User: My target is the Helicobacter RQC P-site tRNA stabilizing factor: MRIDKFLQSVGLVKRRVLATDMCNVGAVWLNGSCAKASKEVKAGDTISLHYLKGIEEYTILQIPALKNVPRKDTHLYIAPKTKE
My starting nanobody is: QWQLVESGGGLVQAGGSLRLSCTASGFTFSILIEGWYRQTAGNEREWVAFILSRGITNYADSVKGRFTISRDNAKNTVYLQMNSLKPEDTAVYYCAAFASPSGRISDADGYWGQGTPVTVSS

Co-folded model of the target and the binder:
Amino acid sequence: MRIDKFLQSVGLVKRRVLATDMCNVGAVWLNGSCAKASKEVKAGDTISLHYLKGIEEYTILQIPALKNVPRKDTHLYIAPKTKE
Amino acid sequence: QWQLVESGGGLVQAGGSLRLSCTASGFTFSILIEGWYRQTAGNEREWVAFILSRGITNYADSVKGRFTISRDNAKNTVYLQMNSLKPEDTAVYYCAAFASPSGRISDADGYWGQGTPVTVSS
């Protein structure tokens, strides 16, 4: 699954177009490197979202089969990491 | 209603400099990511420079070493210093922000101003 689709599917980003734009400007990192929107993700990967105020990190637990994961089920697919 | 307002565009000769400013006014949303796009006639908008966490800056390859982005957080103002300008830098420059009413990316959206024209003559 592409990282831009994954971000939208698990509800970290509202729309896929916005997730794509975040990747293009370097705000989305995968395993310590800037990720292009087309980069594929897998279970065990670390996503870092870079904002003006800080960085939010998540571990991918599994790849969803659904287009949109219900909010109650997001914990099955991502887990927040402790920030440094 | 809040908006992004660009200024500082104009006509300049190749090799010259301009400084663009963008101020958020009437603002009730939290800006999460802010920067600049540009668009030439008949083309899609391309990103130019964005400022991220801890002052980390990203630039398009075409402007690296010539353009510098900075932000005054107290004034909600972002600047683009454009040096060594070339005719191919001619475009409408848009200030852009990913902003959220809650401060979380999950309810954020993209916003941009009306643009400020920059013309670089040879």
């Amino acid at each position: 699954m592409r990282i831009d689709k994954f971000l939208q599917s698990v509800g970290l980003v509202k729309r896929r177009v916005l997730a794509t734009d975040m990747c293009n400007v370097g705000a989305v990192w995968l395993n310590g490197s800037c990720a292009k929107a087309s980069k594929e993700v897998k279970a065990g990967d670390t996503i870092s979202l870079h904002y003006l105020k800080g960085i939010e990190e998540y571990t991918i637990l599994q790849i969803p089969a659904l287009k949109n994961v219900p909010r109650k089920d997001t914990h099955l697919y991502i887990a927040p990491k402790t920030k440094e | 209603q809040w908006q992004l307002v660009e200024s500082g565009g104009g006509l300049v000769q190749a090799g010259g400099s301009l400084r663009l400013s963008c101020t958020a006014s009437g603002f009730t949303f939290s800006i999460l990511i802010e920067g600049w796009y540009r668009q030439t006639a008949g083309n899609e908008r391309e990103w130019v420079a964005f400022i991220l966490s801890r002052g980390i800056t990203n630039y398009a390859d075409s402007v690296k070493g010539r353009f510098t982005i900075s932000r005054d957080n107290a004034k909600n103002t972002v600047y683009l210093q454009m040096n060594s300008l070339k005719p191919e830098d001619t475009a409408v420059y848009y200030c852009a922000a990913f902003a959220s009413p809650s401060g979380r990316i999950s309810d954020a959206d993209g916003y941009w101003g009306q643009g400020t024209p920059v013309t670089v003559s040879s």
Where do they meet?

Advisor: The structures and binding outcomes here are all computed, with nothing measured. Numbering runs sequentially along each chain, without an antibody scheme.

The binder's CDR1 and CDR2 meet a target strand and loop around H50, Y51 and L52. Its framework residues W47 and F50 rest on target V25, while CDR3 covers the target's helical L18, D21 and M22 and reaches R15.

User: Binder I51, in CDR2, rests against target L52. Is the I51->L variant worse at binding than the starting design?

Advisor: No, they're predicted to be comparable. Leucine keeps that contact, plausibly because it is similarly sized and nonpolar. Binder W47 and R54 pick up target N24 and I55 respectively, but the starting design remains the current lead.

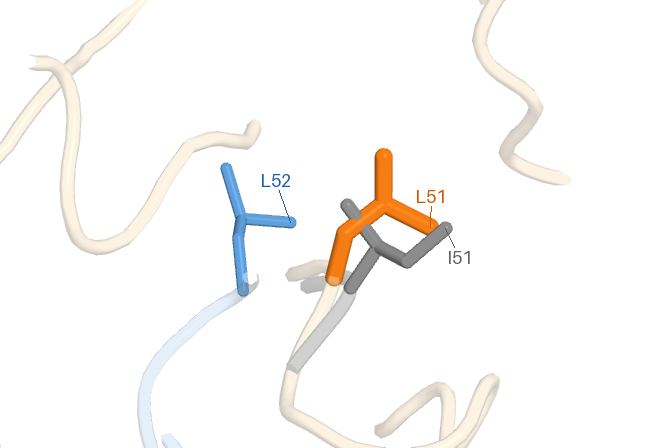
I51->L beside target L52, with the old side chain gray, the new one orange and target residues blue. The close-ups each come from a single predicted structure, whose polar contacts are dashed; only those that persist from model to model count as bonds in the text.

User: Binder G110, in CDR3, grazes target L18. Can you tell me whether G110->I damages the interface?

Advisor: No, it likely benefits binding, according to the prediction. Isoleucine lightly touches target R15, L18 and D21. It may add surface against the helix or restrain a loop that glycine leaves flexible. This variant becomes the current lead.

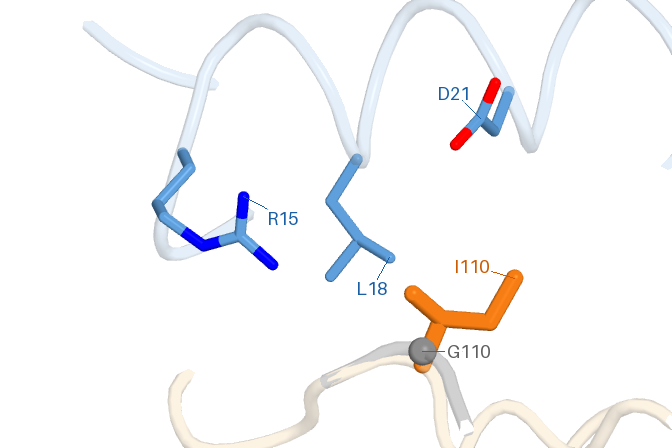
G110->I with target R15, L18 and D21.

User: Binder S106, in CDR3, brushes target G11, L12 and K14. Would S106->A disrupt binding?

Advisor: Yes, predicted binding weakens. Alanine keeps those light contacts, but binder I105 loses target M22, even as CDR2 gains some packing. Serine's hydroxyl may help position CDR3, and S106 stays.

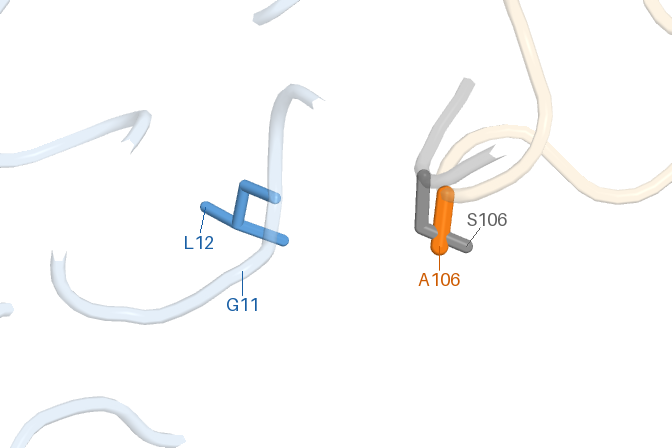
S106->A beside target G11 and L12.

User: I need a binder at least as good as the current lead. Binder A108, in CDR3, just reaches target K14 and L18. Does A108->D clear that bar?

Advisor: No, it is predicted to fall far short. No reliable bound arrangement emerges, so contacts cannot explain the loss. One possibility is that a charged group is costly to accommodate beside nonpolar target L18.

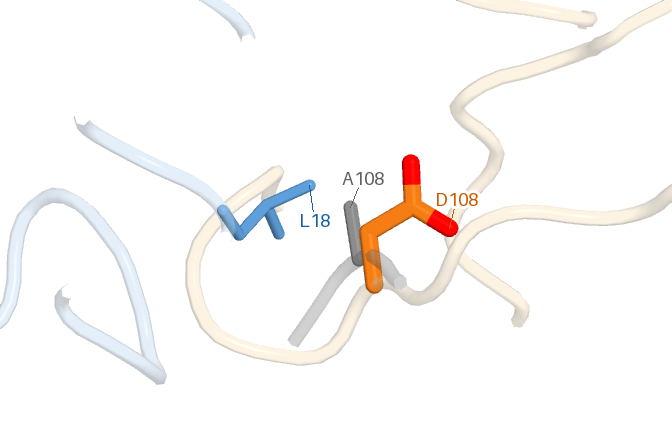
A108->D near target L18.

User: Binder D107, in CDR3, has only glancing contact with target K14. Does D107->W leave affinity intact?

Advisor: No, predicted affinity drops sharply, and the binder's placement becomes uncertain. Trading a small acid for a bulky ring may upset the loop's shape or remove an attraction to this positively charged part of the target.

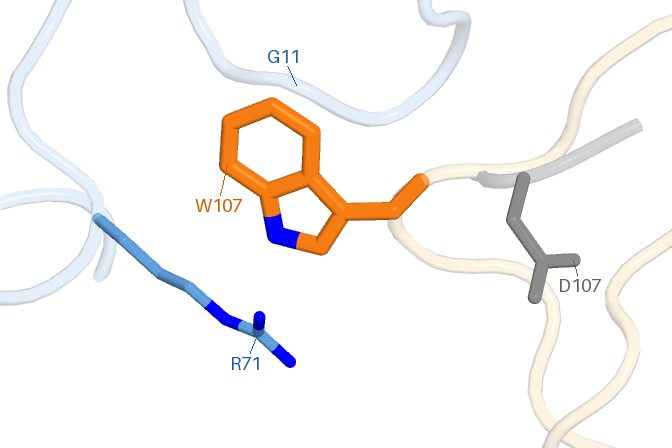
D107->W with target G11 and R71.

User: Binder D109, in CDR3, forms a salt bridge with target R15. Is the D109->M variant worse at binding than the current lead?

Advisor: No, they're comparable in the prediction. Methionine lies against target R15, binder S106 gains a backbone hydrogen bond with target K14, and binder I110 settles onto target D21. These may offset the lost charge pair. The current lead keeps D109.

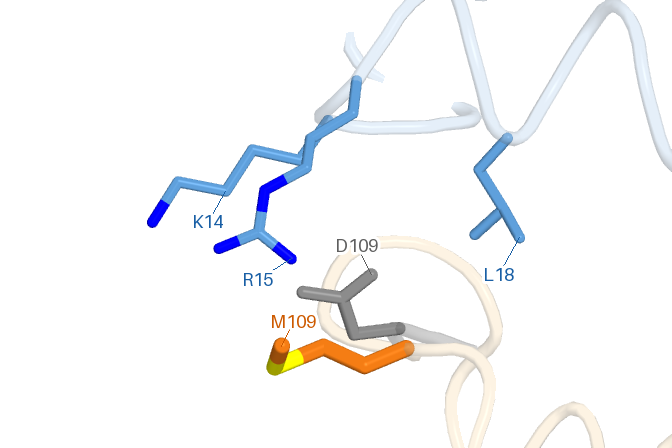
D109->M with target K14, R15 and L18.

User: Binder R54, in CDR2, leans on target I55. Can you tell me whether R54->K damages the interface?

Advisor: No, binding is expected to hold. Lysine gives up that contact and only skims target L52, suggesting that another long, positive side chain serves without needing target I55. R54 stays.

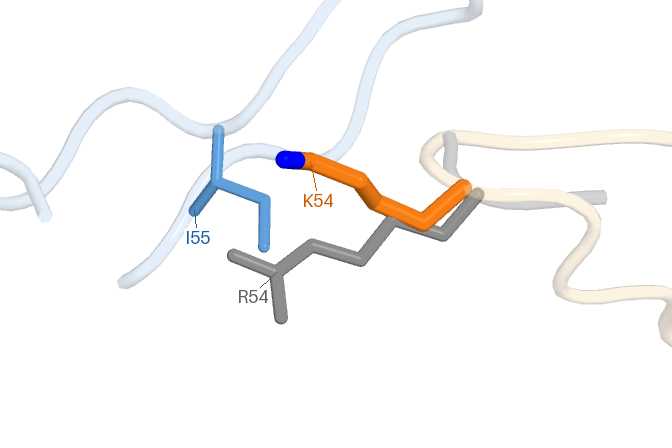
R54->K near target I55.

User: Would R54->S, replacing that same arginine against target I55, disrupt binding?

Advisor: Yes, modelled binding is severely disrupted, leaving no dependable complex to inspect. Since lysine is tolerated, length or positive charge probably matters here, though serine removes both and cannot distinguish them.

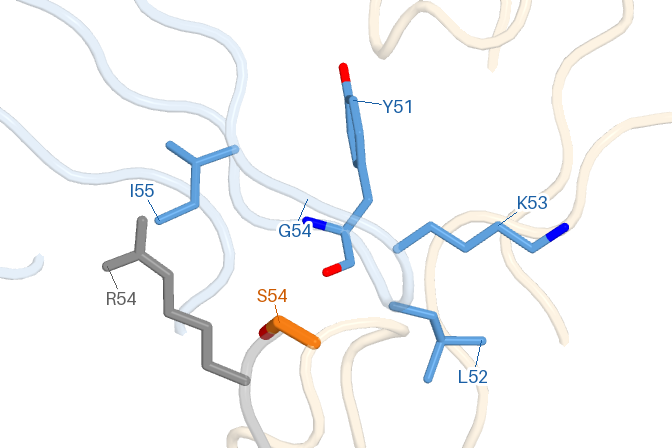
R54->S laid onto the earlier design's pose, with target Y51 through I55.

User: Binder I31, in CDR1, lightly touches target L52. I need to at least match the current lead, so does I31->Y qualify?

Advisor: No, it falls short in the prediction. Tyrosine packs against target Y51 and E56 and hydrogen bonds to the latter, and other contacts appear too. However, binder I33 and I105 both lose target M22. The larger ring may shift the binder at a cost its new contacts cannot repay.

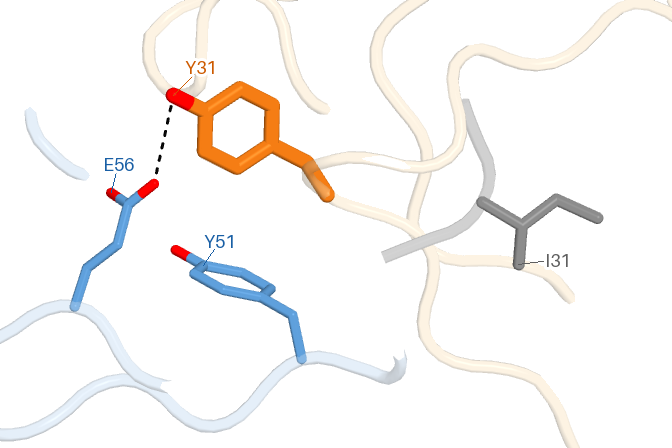
I31->Y with target Y51 and E56, the old binder laid onto the new pose.

User: Binder I33, in CDR1, sits against target M22 and Y51. Does I33->L leave affinity intact?

Advisor: Yes, predicted affinity is intact. Leucine keeps both contacts and adds target A27, while binder S106 gains a backbone hydrogen bond with target L12. This nonpolar patch seems to accept either shape, and I33 stays.

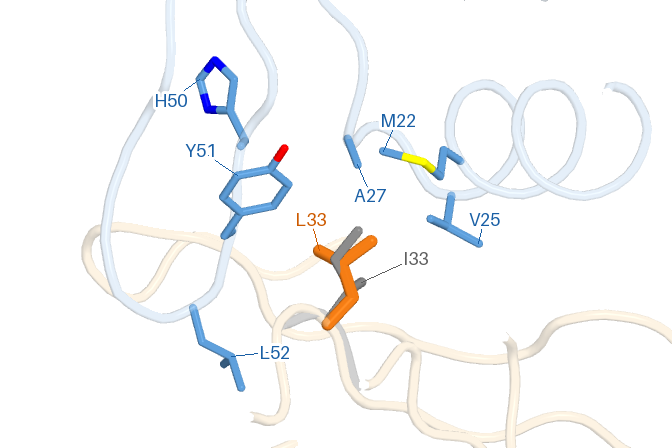
I33->L among target M22, V25, A27, H50, Y51 and L52.

User: Back at binder I51, which contacts target L52, is the I51->Y variant worse at binding than the current lead?

Advisor: No, their computed binding is similar. Tyrosine still meets target L52, and extra packing appears nearby in CDR1 and CDR2. There is apparently room for a ring but no reward for it, so the current lead is unchanged.

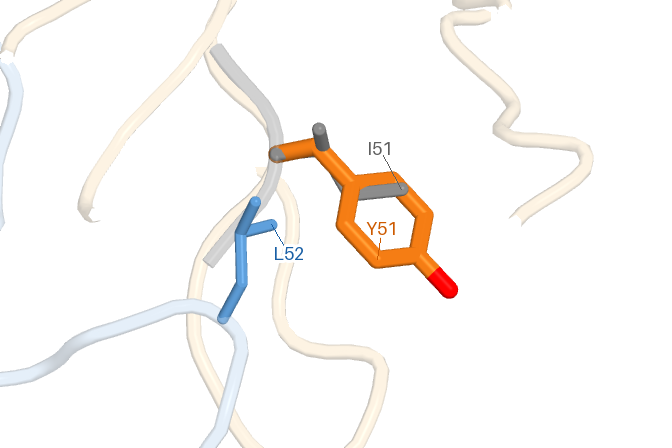
I51->Y beside target L52.

User: Can you tell me whether S106->R damages the interface? That binder serine skims target G11, L12 and K14.

Advisor: Yes, binding is expected to suffer. Arginine makes a backbone hydrogen bond with target L12 but brings its positive charge close to the target's R71. Repulsion may contribute, although the loss with alanine suggests that removing serine is itself costly.

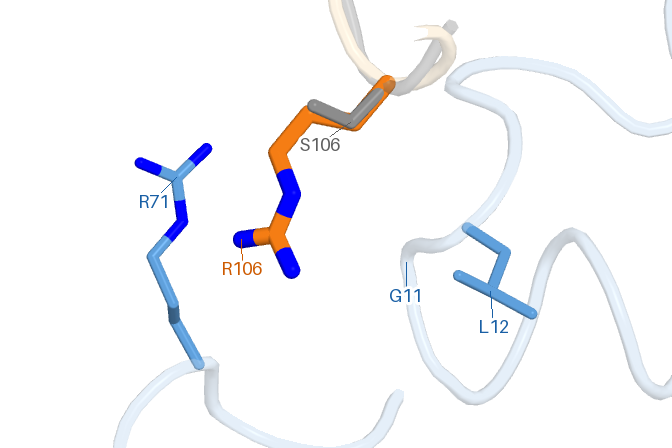
S106->R with target G11, L12 and R71.

User: Binder I56, in CDR2, makes marginal contact with target H50. Would I56->V disrupt binding?

Advisor: No, modelled binding looks undisturbed. Valine has no consistent target contact, which fits a peripheral position. Binder S53 loses its hydrogen bond to target H50, while binder D109 gains a salt bridge with target K14. The mutation is not carried forward.

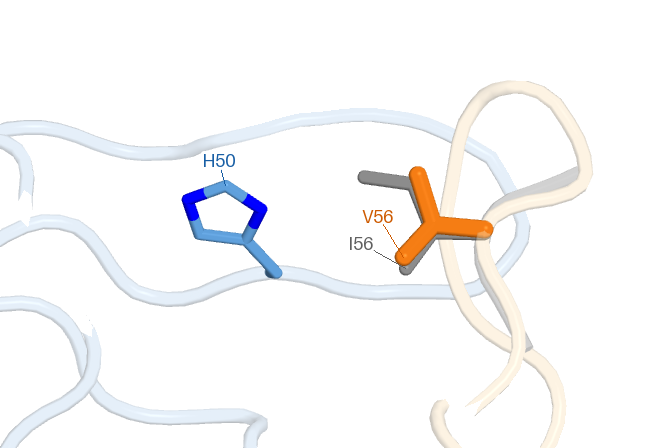
I56->V near target H50.

User: Binder L32, in CDR1, packs against target Y51 and shares a backbone hydrogen bond with target L52. I need something no weaker than the current lead. Does L32->W clear that bar?

Advisor: No, it misses by a wide predicted margin. With no trustworthy placement of the binder, the cause is uncertain. Tryptophan may be too bulky to let the two backbones approach and pair.

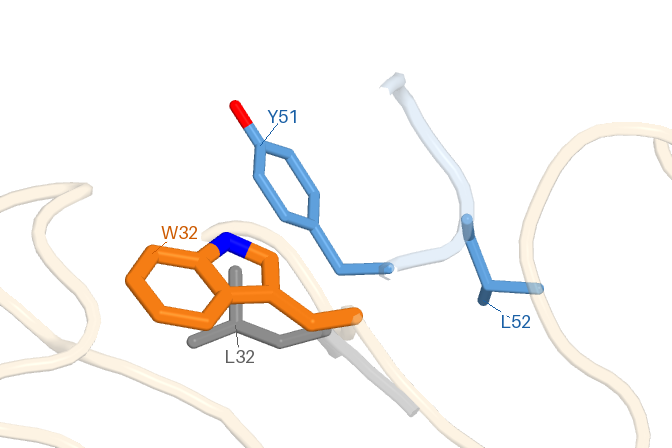
L32->W with target Y51 and L52.

User: Does S106->I, at the binder serine bordering target G11, L12 and K14, leave affinity intact?

Advisor: No, predicted affinity drops, even though isoleucine packs against target G11 and L12. Alanine, arginine and isoleucine all lose to serine, suggesting that this spot suits a side chain that is both small and polar.

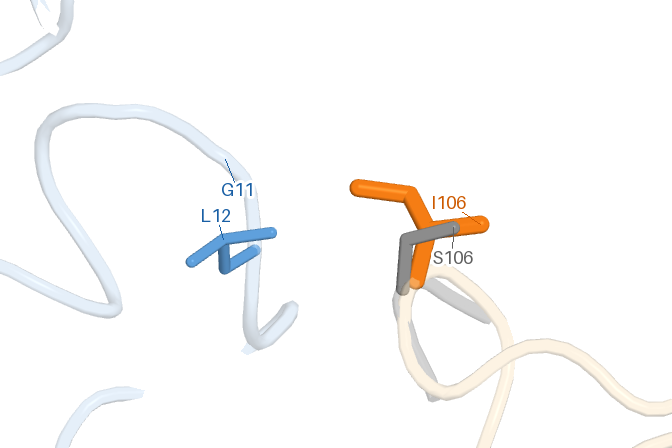
S106->I beside target G11 and L12.

User: Binder I105, in CDR3, rests on target M22 and Y51. Is the I105->Y variant worse at binding than the current lead?

Advisor: No, it's predicted to be far better. Tyrosine keeps both contacts and extends to target V13, L49 and H50. It also hydrogen bonds to the backbone of target H50, while its own backbone pairs with target K14. The ring probably fills a largely nonpolar space between helix and strand, with its hydroxyl anchoring the far end.

Elsewhere, binder W47 gains a hydrogen bond to the backbone of target N24 and CDR2 adds packing, though binder I33 loses target M22. This variant, which also carries G110->I, becomes the current lead.

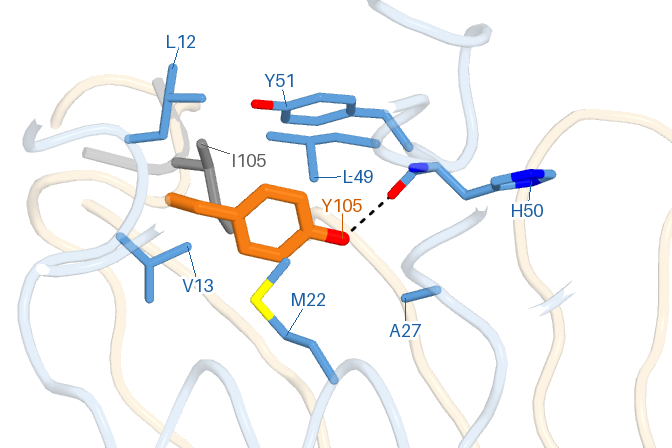
I105->Y among target L12, V13, M22, A27, L49, H50 and Y51.

User: The binder's own L52, in CDR2, lies against target G26, A27 and H50. Can you tell me whether L52->V damages the interface?

Advisor: No, binding is predicted to hold. Valine keeps those contacts and adds a backbone hydrogen bond with target Y51. Binder W47 loses its bond to target N24, and binder S53 loses target G54 and I55. The changes may cancel out, and leucine stays.

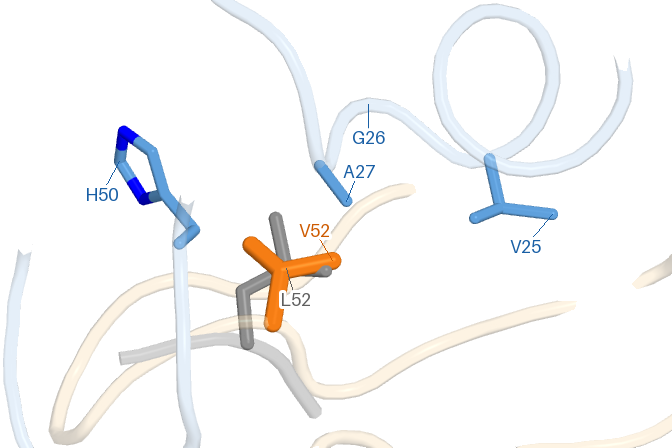
Binder L52->V with target V25, G26, A27 and H50.

User: Binder R104, in CDR3, forms a salt bridge with target E56 and a hydrogen bond to target Y58. Would R104->H disrupt binding?

Advisor: No, computed binding looks undisturbed. Histidine loses both interactions and merely brushes target Y51 and E56. Polar contacts compete with water, which may explain why these seem worth little. The current lead keeps R104.

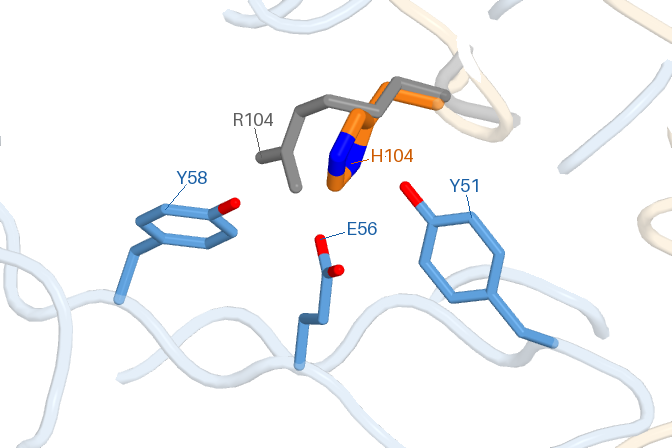
R104->H with target Y51, E56 and Y58.

User: Binder I51 still rests against target L52. I need to at least equal the current lead, so does I51->L manage that in this background?

Advisor: Yes, it is predicted to match it. Leucine now only grazes target L52, and the binder's framework R71 loses its contact there. The exact packing at this spot seems to matter little, and I51 stays.

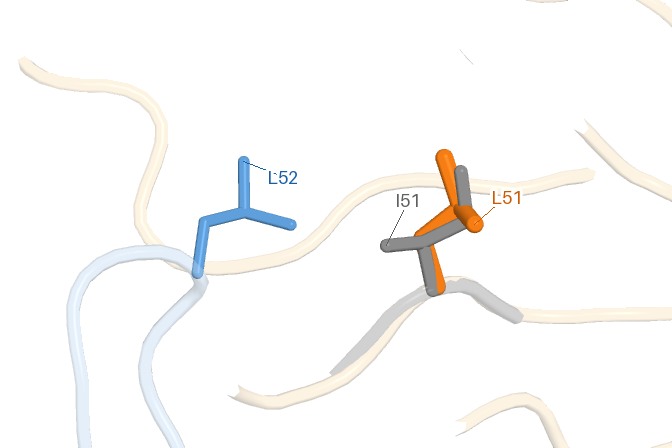
I51->L next to target L52.

User: Which design is best overall, and what does this target want from a binder?

Advisor: The best design carries G110->I and I105->Y. It is predicted to bind far better than the start, with a confidently modelled interface: QWQLVESGGGLVQAGGSLRLSCTASGFTFSILIEGWYRQTAGNEREWVAFILSRGITNYADSVKGRFTISRDNAKNTVYLQMNSLKPEDTAVYYCAAFASPSGRYSDADIYWGQGTPVTVSS

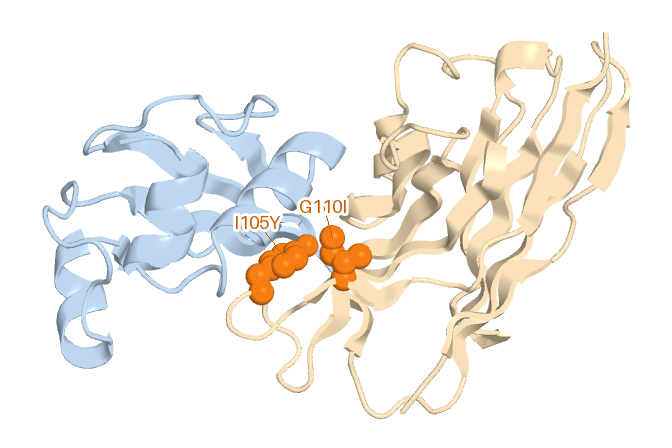
The whole final complex, with the target pale blue, the binder pale orange and the side chains from I105->Y and G110->I as orange spheres.

The predictions favor nonpolar packing backed by hydrogen bonds to the target's backbone. Above all, they favor tyrosine at binder position 105, reaching among target V13, M22, L49, H50 and Y51. Isoleucine suits binder position 110, where it joins binder F98 against target L18 and D21.

Binder L32, S53 and R54 pair with the target backbone at Y51 and L52, while binder W47, F50 and N58 gather around target V25. No variant tests binder W47, F50, S53, N58 or F98, so their roles rest on modelled contacts alone.

Within the binder, the predictions favor keeping small, polar S106 and a long, positive side chain at 54. They tolerate conservative swaps at 33, 52 and 56, leucine or tyrosine at 51, and the loss of a salt bridge through R104->H or D109->M. They disfavor tyrosine at 31, tryptophan at 32 or 107, and aspartate at 108. Light contact is therefore no guarantee that a position is free to change, as every mutation tried from 106 to 108 weakens predicted binding.